The target is an Ecp2 effector protein domain-containing protein from Fusarium.

Target sequence: MMYSFTVLIAACTALAAASPTRSRSAGLQARDDLLGPATCPDGDNFALNEEDAAAGAEGFKLWVEQGADGKIDLSGNFKGQISKTHKGVTFFACDYKSGGKGSYINGNLVQSVLRKDGYLDSKCGSGRGGYESSNDLSIGRTFNGDHYC

Starting minibinder sequence: NEEARREYEETMRSIREQMDALRDDLFEVFEENPDISEEVRQEALQEHFKQQGTFMSKQSEARGTYQAAQ

Backbone model:
């Protein structure tokens, strides 16, 4: 499988020419205070260690809260990618905002998505890997050693 | 087993390279087309998020194959 440069451009151009109102655009933008869709990768072997997932999510939250005003700006120094690993689990955020400015994560967002019995546990199953994505940002957890952005 | 480990490492390297290329291509499209509508940009991102999930599933499959060979 490959994304050719031409295929990406054609898809973007065709959608711009065709659609004045995409239902997903209106719905997603109107819900900026709600979490976006969860993606739960398939596979029987995507169950993380539940204790490590819970403890590591707490650690990731606390680490993010050490940022200025309790948040981390994903632009610039991070090139839109941050991660923190706890034992066998890697927690991550991937940012795609144009211009490399304005995407932030804070402790509340991390907790809502990644805590025990939080959004990913509810959508993907307890301790299972996956991510939430909304606007220009994905936030998730996977195995240590996996590639995530 | 050594052959299984080599196959796993090759698969993970291939996946990393493909994910890196997809992310780079997406940013290049955005940089070269600053005037695309927000709707079109979000559609491209949604497709990318779907592919991100596909690659995460492939890594899980590769890990399972390696573990089964041990």
């Amino acid at each position: 499988m490959m994304y050719s440069f031409t295929v990406l451009i054609a898809a973007c151009t065709a959608l711009a020419a065709a659609s004045p109102t995409r239902s997903r655009s209106a719905g997603l933008q109107a819900r900026d205070d709600l979490l976006g869709p969860a993606t739960c990768p398939d596979g029987d072997n995507f169950a993380l260690n539940e204790e490590d997932a819970a403890a590591g999510a707490e650690g990731f939250k606390l680490w993010v809260e050490q940022g200025a005003d309790g948040k981390i700006d994903l632009s610039g120094n991070f090139k839109g990618q941050i991660s923190k690993t706890h034992k066998g689990v890697t927690f991550f955020a991937c940012d795609y905002k144009s211009g490399g400015k304005g995407s932030y994560i804070n402790g509340n967002l991390v907790q809502s998505v990644l805590r025990k019995d939080g959004y990913l546990d509810s959508k993907c199953g307890s301790g299972r890997g996956g991510y939430e994505s909304s606007n220009d940002l994905s936030i998730g957890r996977t195995f240590n050693g996996d590639h995530y952005c | 087993n050594e052959e299984a480990r080599r196959e796993y490492e090759e698969t993970m390297r291939s996946i990393r390279e493909q994910m890196d290329a997809l992310r780079d291509d997406l940013f290049e499209v955005f940089e070269e087309n600053p005037d695309i509508s927000e709707e079109v940009r979000q559609e491209a991102l949604q497709e990318h998020f779907k592919q991100q999930g596909t690659f995460m599933s492939k890594q899980s499959e590769a890990r399972g194959t390696y573990q089964a060979a041990q």

All structures and binding effects described here are computed, and none was measured experimentally.

## Step 1: E28I/Q51Y

Binder E28, on helix 1, has no stable target contact, and Q51, on helix 2, only grazes target Y3. Predicted affinity is essentially unchanged, so the starting design remains the template. I28 stays unengaged and Y51 merely brushes target F5, suggesting that little of the added hydrophobic surface is buried.

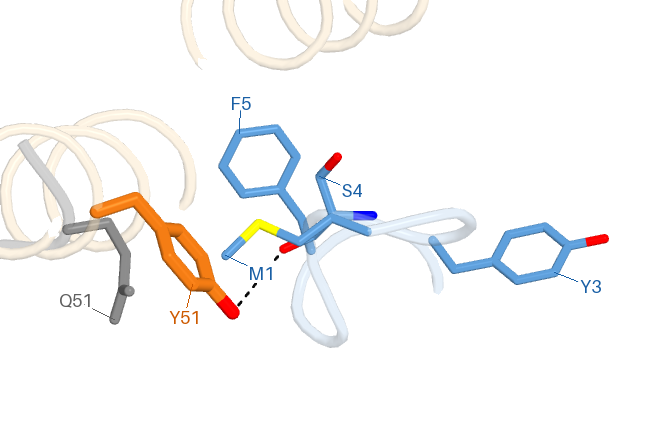
Q51Y near target Y3 and F5, with the old side chain gray, the new one orange and target residues blue. Throughout, dashed lines are the polar contacts of just the one model drawn; some don't hold up in repeat predictions, and the text doesn't count them.

## Step 2: F27M/F49A

Both binder phenylalanines rest against target Y96, and F49 also meets target S133 and S138. The pair is predicted to be tolerated, without gain, and is not kept. A49 loses the packing, while M27 reaches target Y96 and S98, which may compensate.

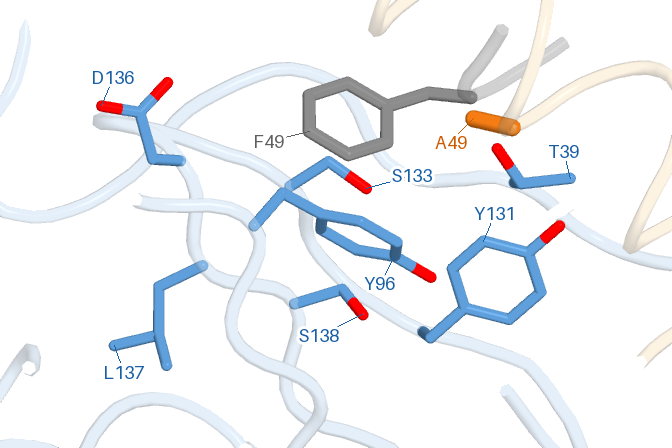
F49A with target Y96, Y131, S133 and S138.

## Step 3: F27I/E47Q

Binder F27 lies against target Y96, while E47 on helix 2 skims target Y3. The variant ranks level with the template, which is retained. I27 hardly reaches Y96, so close aromatic packing from this position appears dispensable.

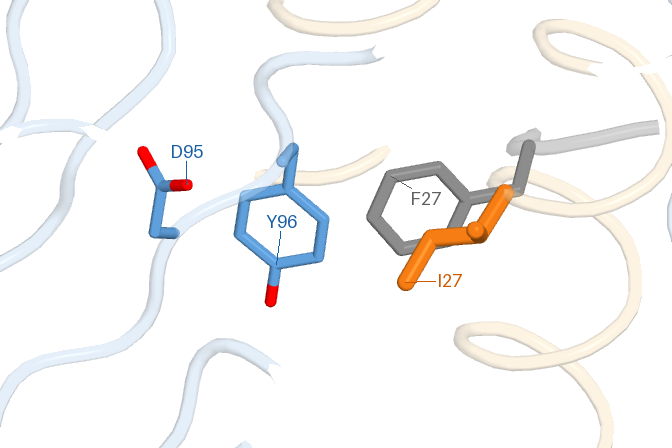
F27I beside target D95 and Y96.

## Step 4: F27S/Q52D

Binder F27 contacts target Y96; Q52, on helix 2, packs against target Y131 and hydrogen-bonds to the target's Y148 backbone. The variant is predicted to bind better and becomes the template.

S27 now meets target F78, whose backbone gains a hydrogen bond from binder R23. D52 hydrogen-bonds to target Y131, and binder F49 packs against the same ring. A carboxylate is a good partner for a tyrosine hydroxyl, and shorter side chains may let the helices settle differently, but neither mutation can be credited alone.

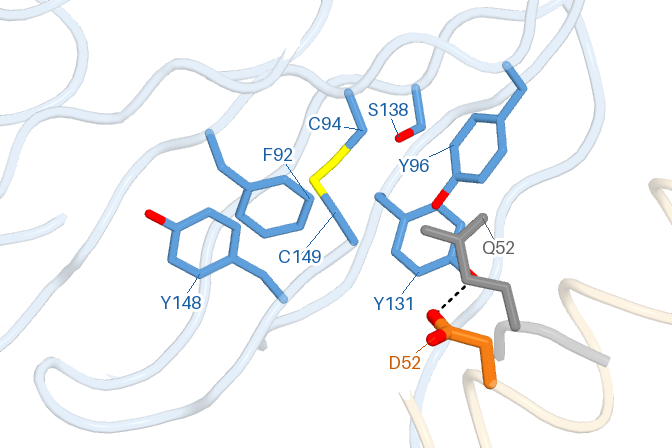
Q52D among target Y96, Y131, Y148 and C149.

## Step 5: L22D/L26M/V40A

Of these binder residues, only L26 on helix 1 has a steady partner, target F78. Predicted affinity is far lower, and the mutations are dropped. No reliable binding pose emerges. Aspartate favors helices less than leucine and may weaken helix 1, although the cause is unresolved.

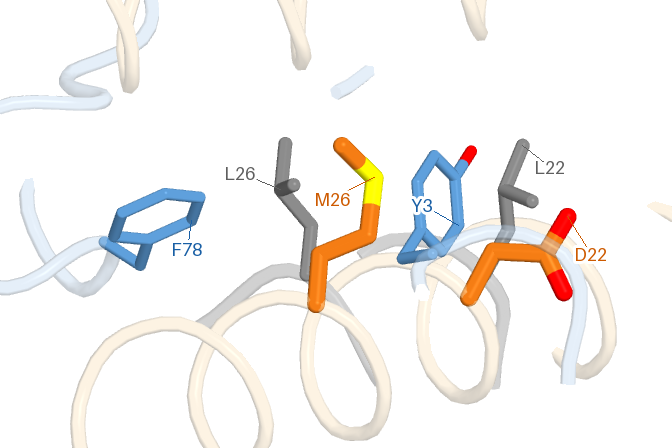
L26M and L22D overlaid on the template's pose, near target Y3 and F78.

## Step 6: L26Q/V29T

On binder helix 1, L26 leans on target F78 and V29 has no lasting contact. The variant comes out even in the prediction and is not adopted. The pose shifts, yet Q26 still packs against F78, so leucine seems unnecessary there. The bond from binder D52 to target Y131 disappears, perhaps offset by new contacts at target H147 and Y148.

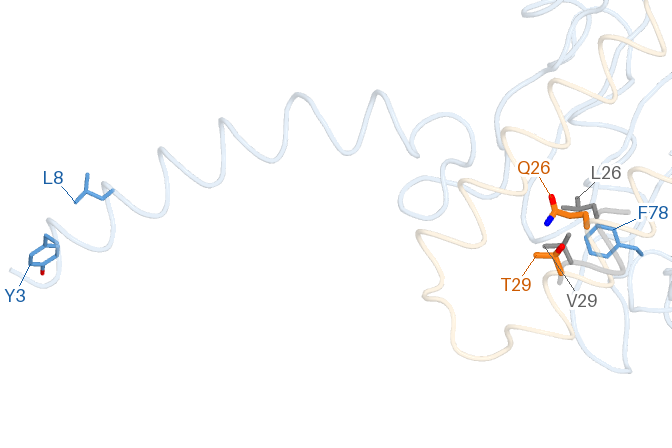
L26Q and V29T with target Y3, L8 and F78.

## Step 7: L22E/D25E/Q51L

None of these binder residues engages the target steadily in the template. Predicted binding stays about the same, and the template stands. The glutamates only graze the target's N-terminus and L51 finds no stable partner, consistent with peripheral positions.

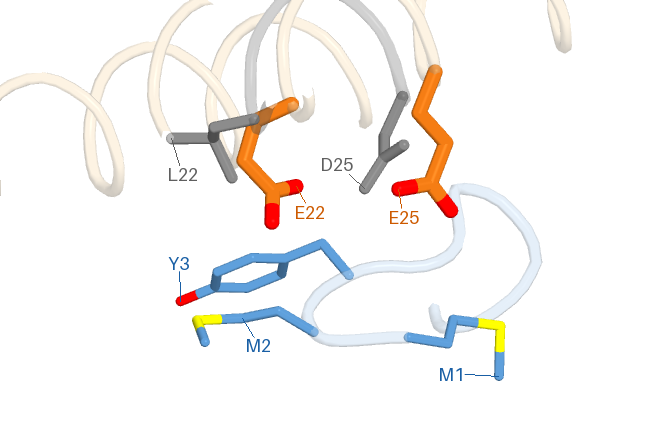
L22E and D25E near target M1, M2 and Y3.

## Step 8: E39Q/L45I

On binder helix 2, E39 has no regular partner, whereas L45 packs against target Y96 and D136. The variant ranks worse and is set aside. The pose moves, and I45 only brushes target N135. Isoleucine branches closer to the backbone and may not reach the surface that leucine covers, though E39Q could contribute.

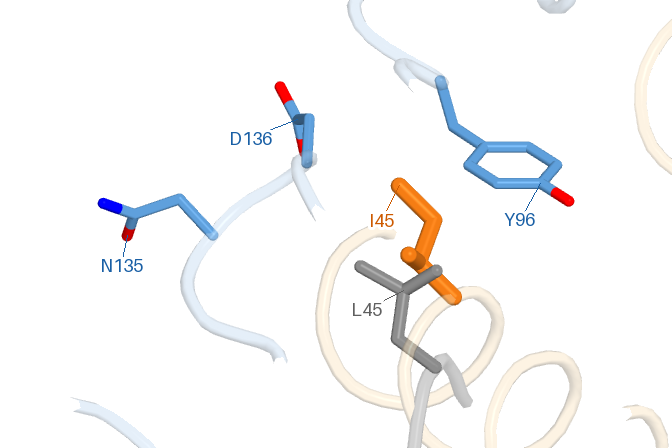
L45I with target Y96, N135 and D136.

## Step 9: Q51E/R63Q

Binder Q51 lacks a steady contact, while R63, late in helix 2, lies against target F143 and forms a salt bridge with target D146. This pair is predicted to be severely damaging and is discarded. The binder cannot be placed with confidence. Removing a positive charge beside D146 is a plausible cause, and the added glutamate may further disfavor an acidic site.

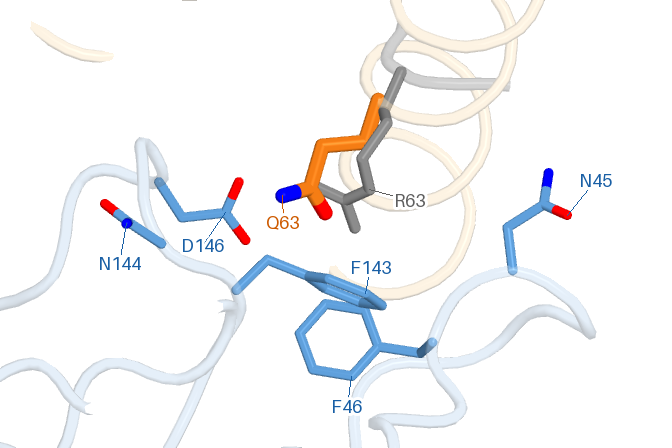
R63Q superimposed on the template's pose, with target N45, F143 and D146.

## Step 10: Q42I/Q51L

On binder helix 2, Q42 lightly touches target D136 and Q51 is unengaged. The mutations are predicted to be neutral and are not carried forward. I42 packs against target N135 and L51 against target Y3, but these outlying contacts apparently add little.

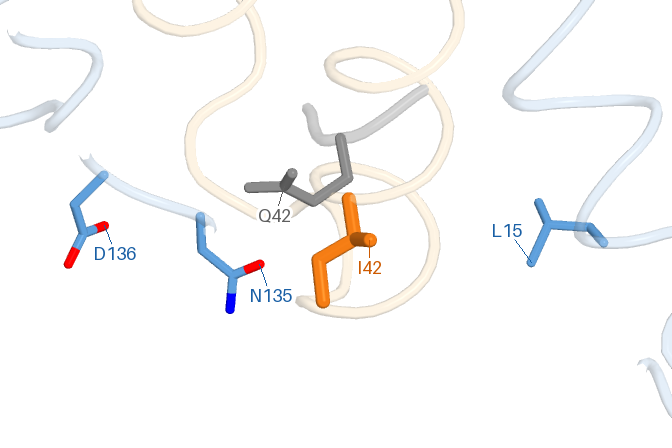
Q42I near target L15, N135 and D136.

## Step 11: V40Y/R41T/Q59N

On binder helix 2, V40 has no stable contact and R41 grazes target S98 and D136. Binder Q59 packs against target D146 and H147 and hydrogen-bonds to the H147 backbone. The variant falls far behind in the prediction and is rejected. Its pose is uncertain. Asparagine may be too short to preserve the backbone bond, but its effect is not isolated.

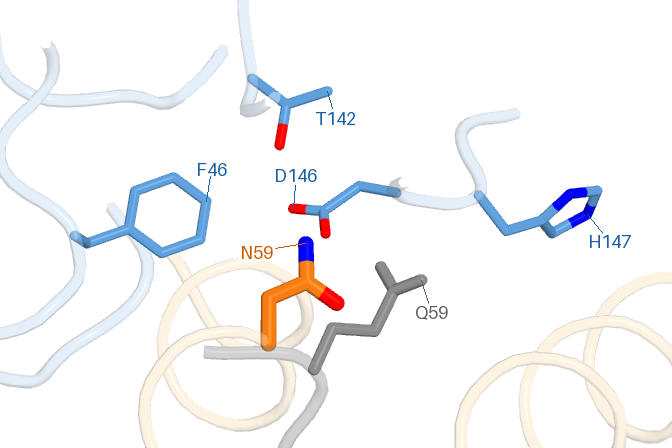
Q59N laid onto the template's pose, beside target D146 and H147.

## Step 12: E43K/D52Y

Binder E43 skims target L15, and binder D52 hydrogen-bonds to target Y131. The variant is predicted to bind much worse, leaving the template in place. K43 has no steady partner, while Y52 packs against target Y131, Y148 and C149 and bonds to the backbones of the latter two. These richer contacts do not explain the loss; ring bulk or the removal of negative charge might.

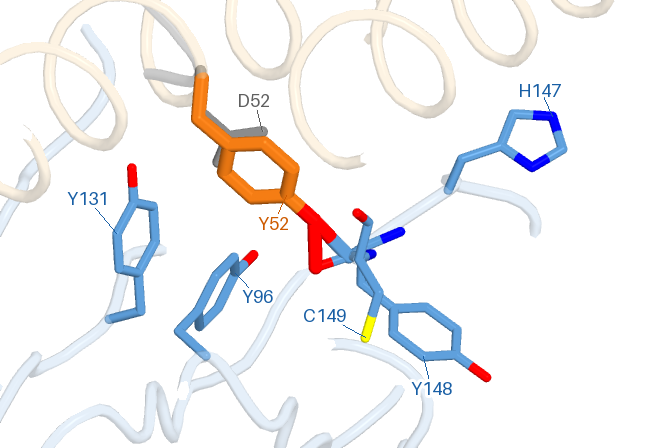
D52Y with target Y131, Y148 and C149.

## Step 13: M19Q/L22I

On binder helix 1, M19 rests on target H147 and L22 makes no persistent contact. Predicted affinity drops sharply, so neither mutation is kept. I22 meets target Y3, but Q19 only grazes target H147, Y148 and C149, and binder F49 and D52 lose their side-chain contacts with target Y131. A polar amide may substitute poorly for methionine against the histidine ring.

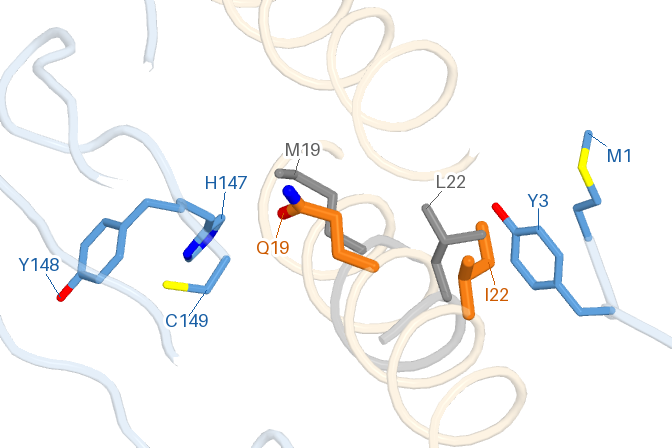
M19Q and L22I near target Y3, H147, Y148 and C149.

## Step 14: M19V/D25L/E43D

Binder M19 packs against target H147, D25 is unengaged, and E43 brushes target L15. The variant ranks far worse and is dropped. In a shifted pose, D43 gains a salt bridge to target R22, while V19 leaves H147 and scarcely reaches target C149. As in step 13, lost methionine packing is a likely contributor.

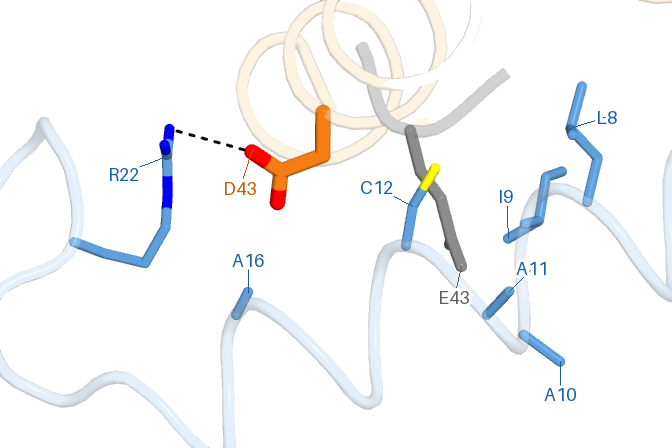
E43D with target C12, A16 and R22.

## Step 15: S57G/S60G/E61Q

On binder helix 2, S57 hydrogen-bonds to the backbone of target D42. Binder S60 bonds to the backbone of target N45 and packs against target N45 and F46, while E61 has no steady partner. The combination comes out ahead in the prediction and becomes the template.

G57 lightly touches target P41, D42 and F46, G60 skims target N45 and F46, and Q61 stays free. Glycine usually destabilizes helices, and the serine hydrogen bonds are gone, so the contacts do not account for the gain. Removing side chains may ease the fit against this target loop.

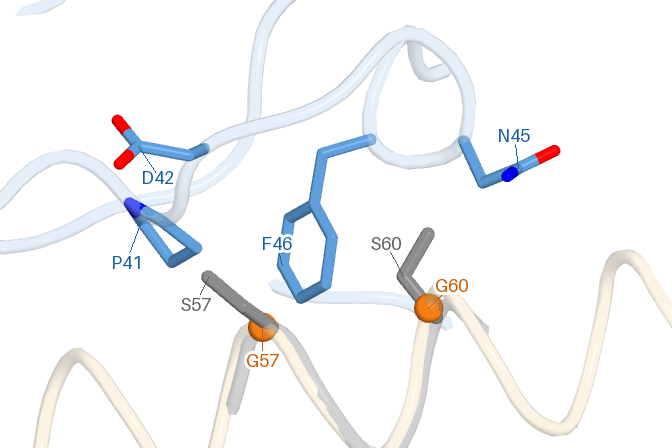
S60G and S57G beside target P41, D42, N45 and F46.

## Step 16: Q46E/Q59Y

Binder Q46 grazes target P37, while Q59 lies against target D146 and H147 and bonds to the latter's backbone. The variant is predicted to bind far worse and is not retained. No dependable pose is found. Tyrosine may be too bulky to replace glutamine here, although Q46E could also matter.

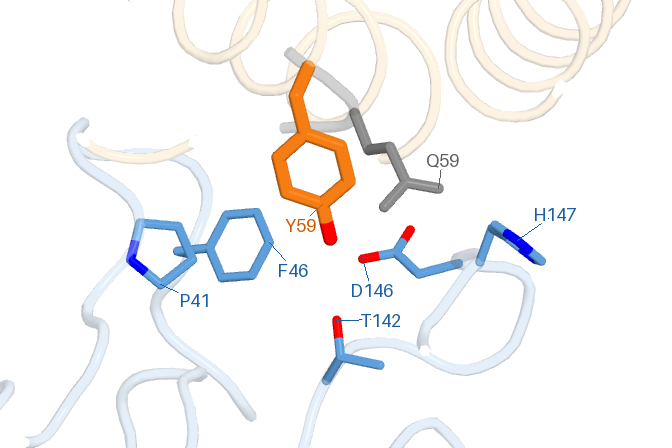
Q59Y overlaid on the template's pose, with target F46, D146 and H147.

## Step 17: S27V/Q59K

Binder S27 sits against target F78, and binder Q59 against target D146 and H147. Predicted affinity is much lower, and the template is unchanged. The binding geometry is unresolved. Position 27 has accepted hydrophobic residues before, which points tentatively to Q59K: lysine lacks the amide, even if its charge complements D146.

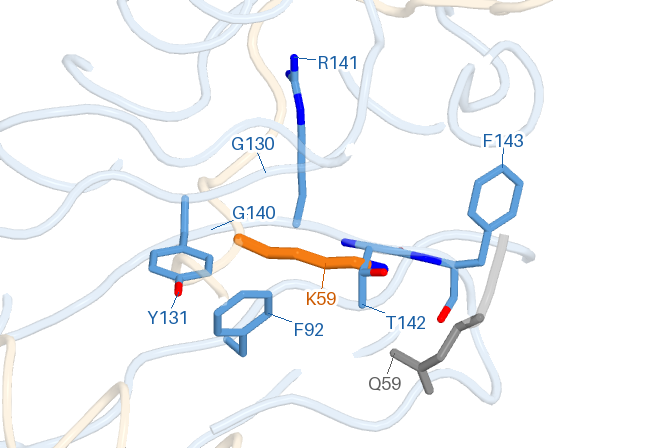
Q59K placed on the template's pose, among target F92, Y131, T142 and F143.

## Step 18: G53A/G57A/Q59I

Binder G53 skims target T39, P41 and Y131, and G57 skims target P41, D42 and F46. Binder Q59 holds the target's H147 backbone. The set is predicted to be strongly damaging and is discarded. No trustworthy pose results. Isoleucine cannot form a side-chain hydrogen bond, and the alanine methyl groups may crowd the loop around P41.

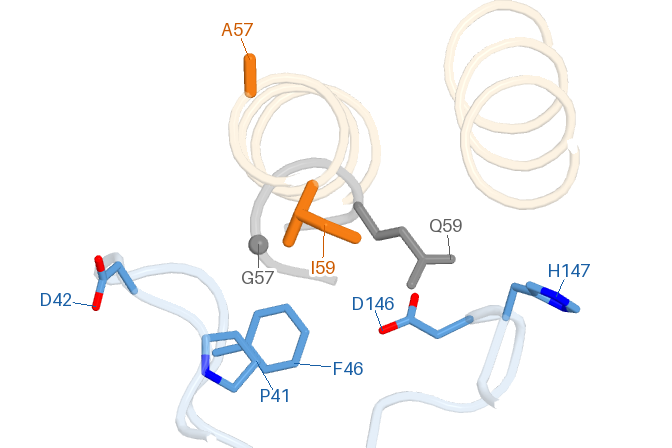
Q59I and G57A superimposed on the template's pose, near target P41, F46, D146 and H147.

## Step 19: S27H/V40L

Binder S27 contacts target F78, and binder V40 has no consistent partner. The pair is predicted to be tolerated but no better, so the template stays. H27 keeps the F78 contact and adds packing and a hydrogen bond with target N77, while L40 remains unengaged. Position 27 again appears permissive.

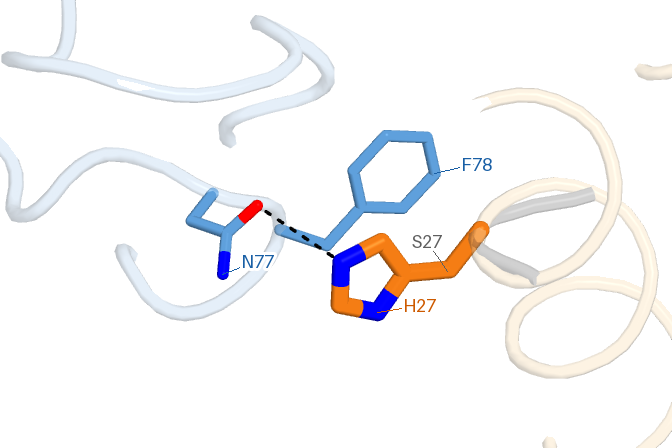
S27H with target N77 and F78, the old binder laid onto the new pose.

## Final design

The best design carries F27S/Q52D from step 4 and S57G/S60G/E61Q from step 15. It is predicted to bind far better than the starting design, with a confidently modelled interface.

Final sequence: NEEARREYEETMRSIREQMDALRDDLSEVFEENPDISEEVRQEALQEHFKQDGTFMGKQGQARGTYQAAQ

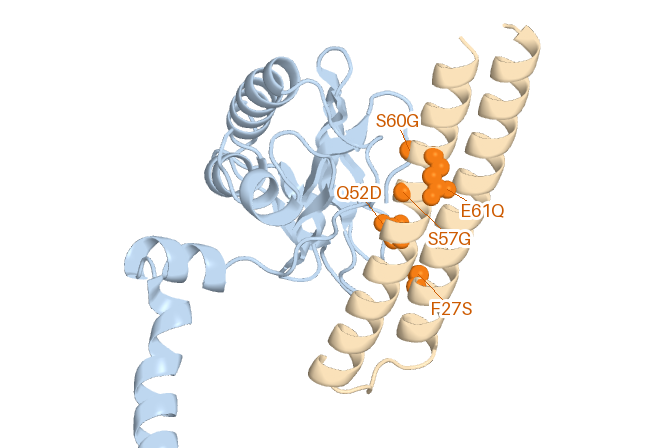
The final complex, with the target pale blue, the binder pale orange and side chains that differ from the start as orange spheres.

## What the predictions favor

Because mutations were made in groups, preferences at single positions are inferences. The strongest center on target D146 and H147. Here the predictions favor a flexible hydrophobic methionine at binder position 19, a glutamine at 59 whose amide reaches the H147 backbone, and an arginine at 63 to pair with D146. Every variant replacing one of these ranks far worse.

The target's aromatic residues take mostly hydrophobic partners. Binder L45 and F49 cover target Y96, binder F49 and M56 meet target Y131, and binder L26 and F30 lie against target F78, although variants at 26 and 49 are tolerated. The favored design also has a short acidic residue at 52 beside target Y131, and glycines at 57 and 60 facing the target loop from P41 to F46.

The predictions argue against a bulky ring at binder position 52, isoleucine at 45, and substitutions at 19, 59 or 63. Position 27 accepts varied chemistry, while extra contacts with the target's N-terminal segment bring no predicted benefit.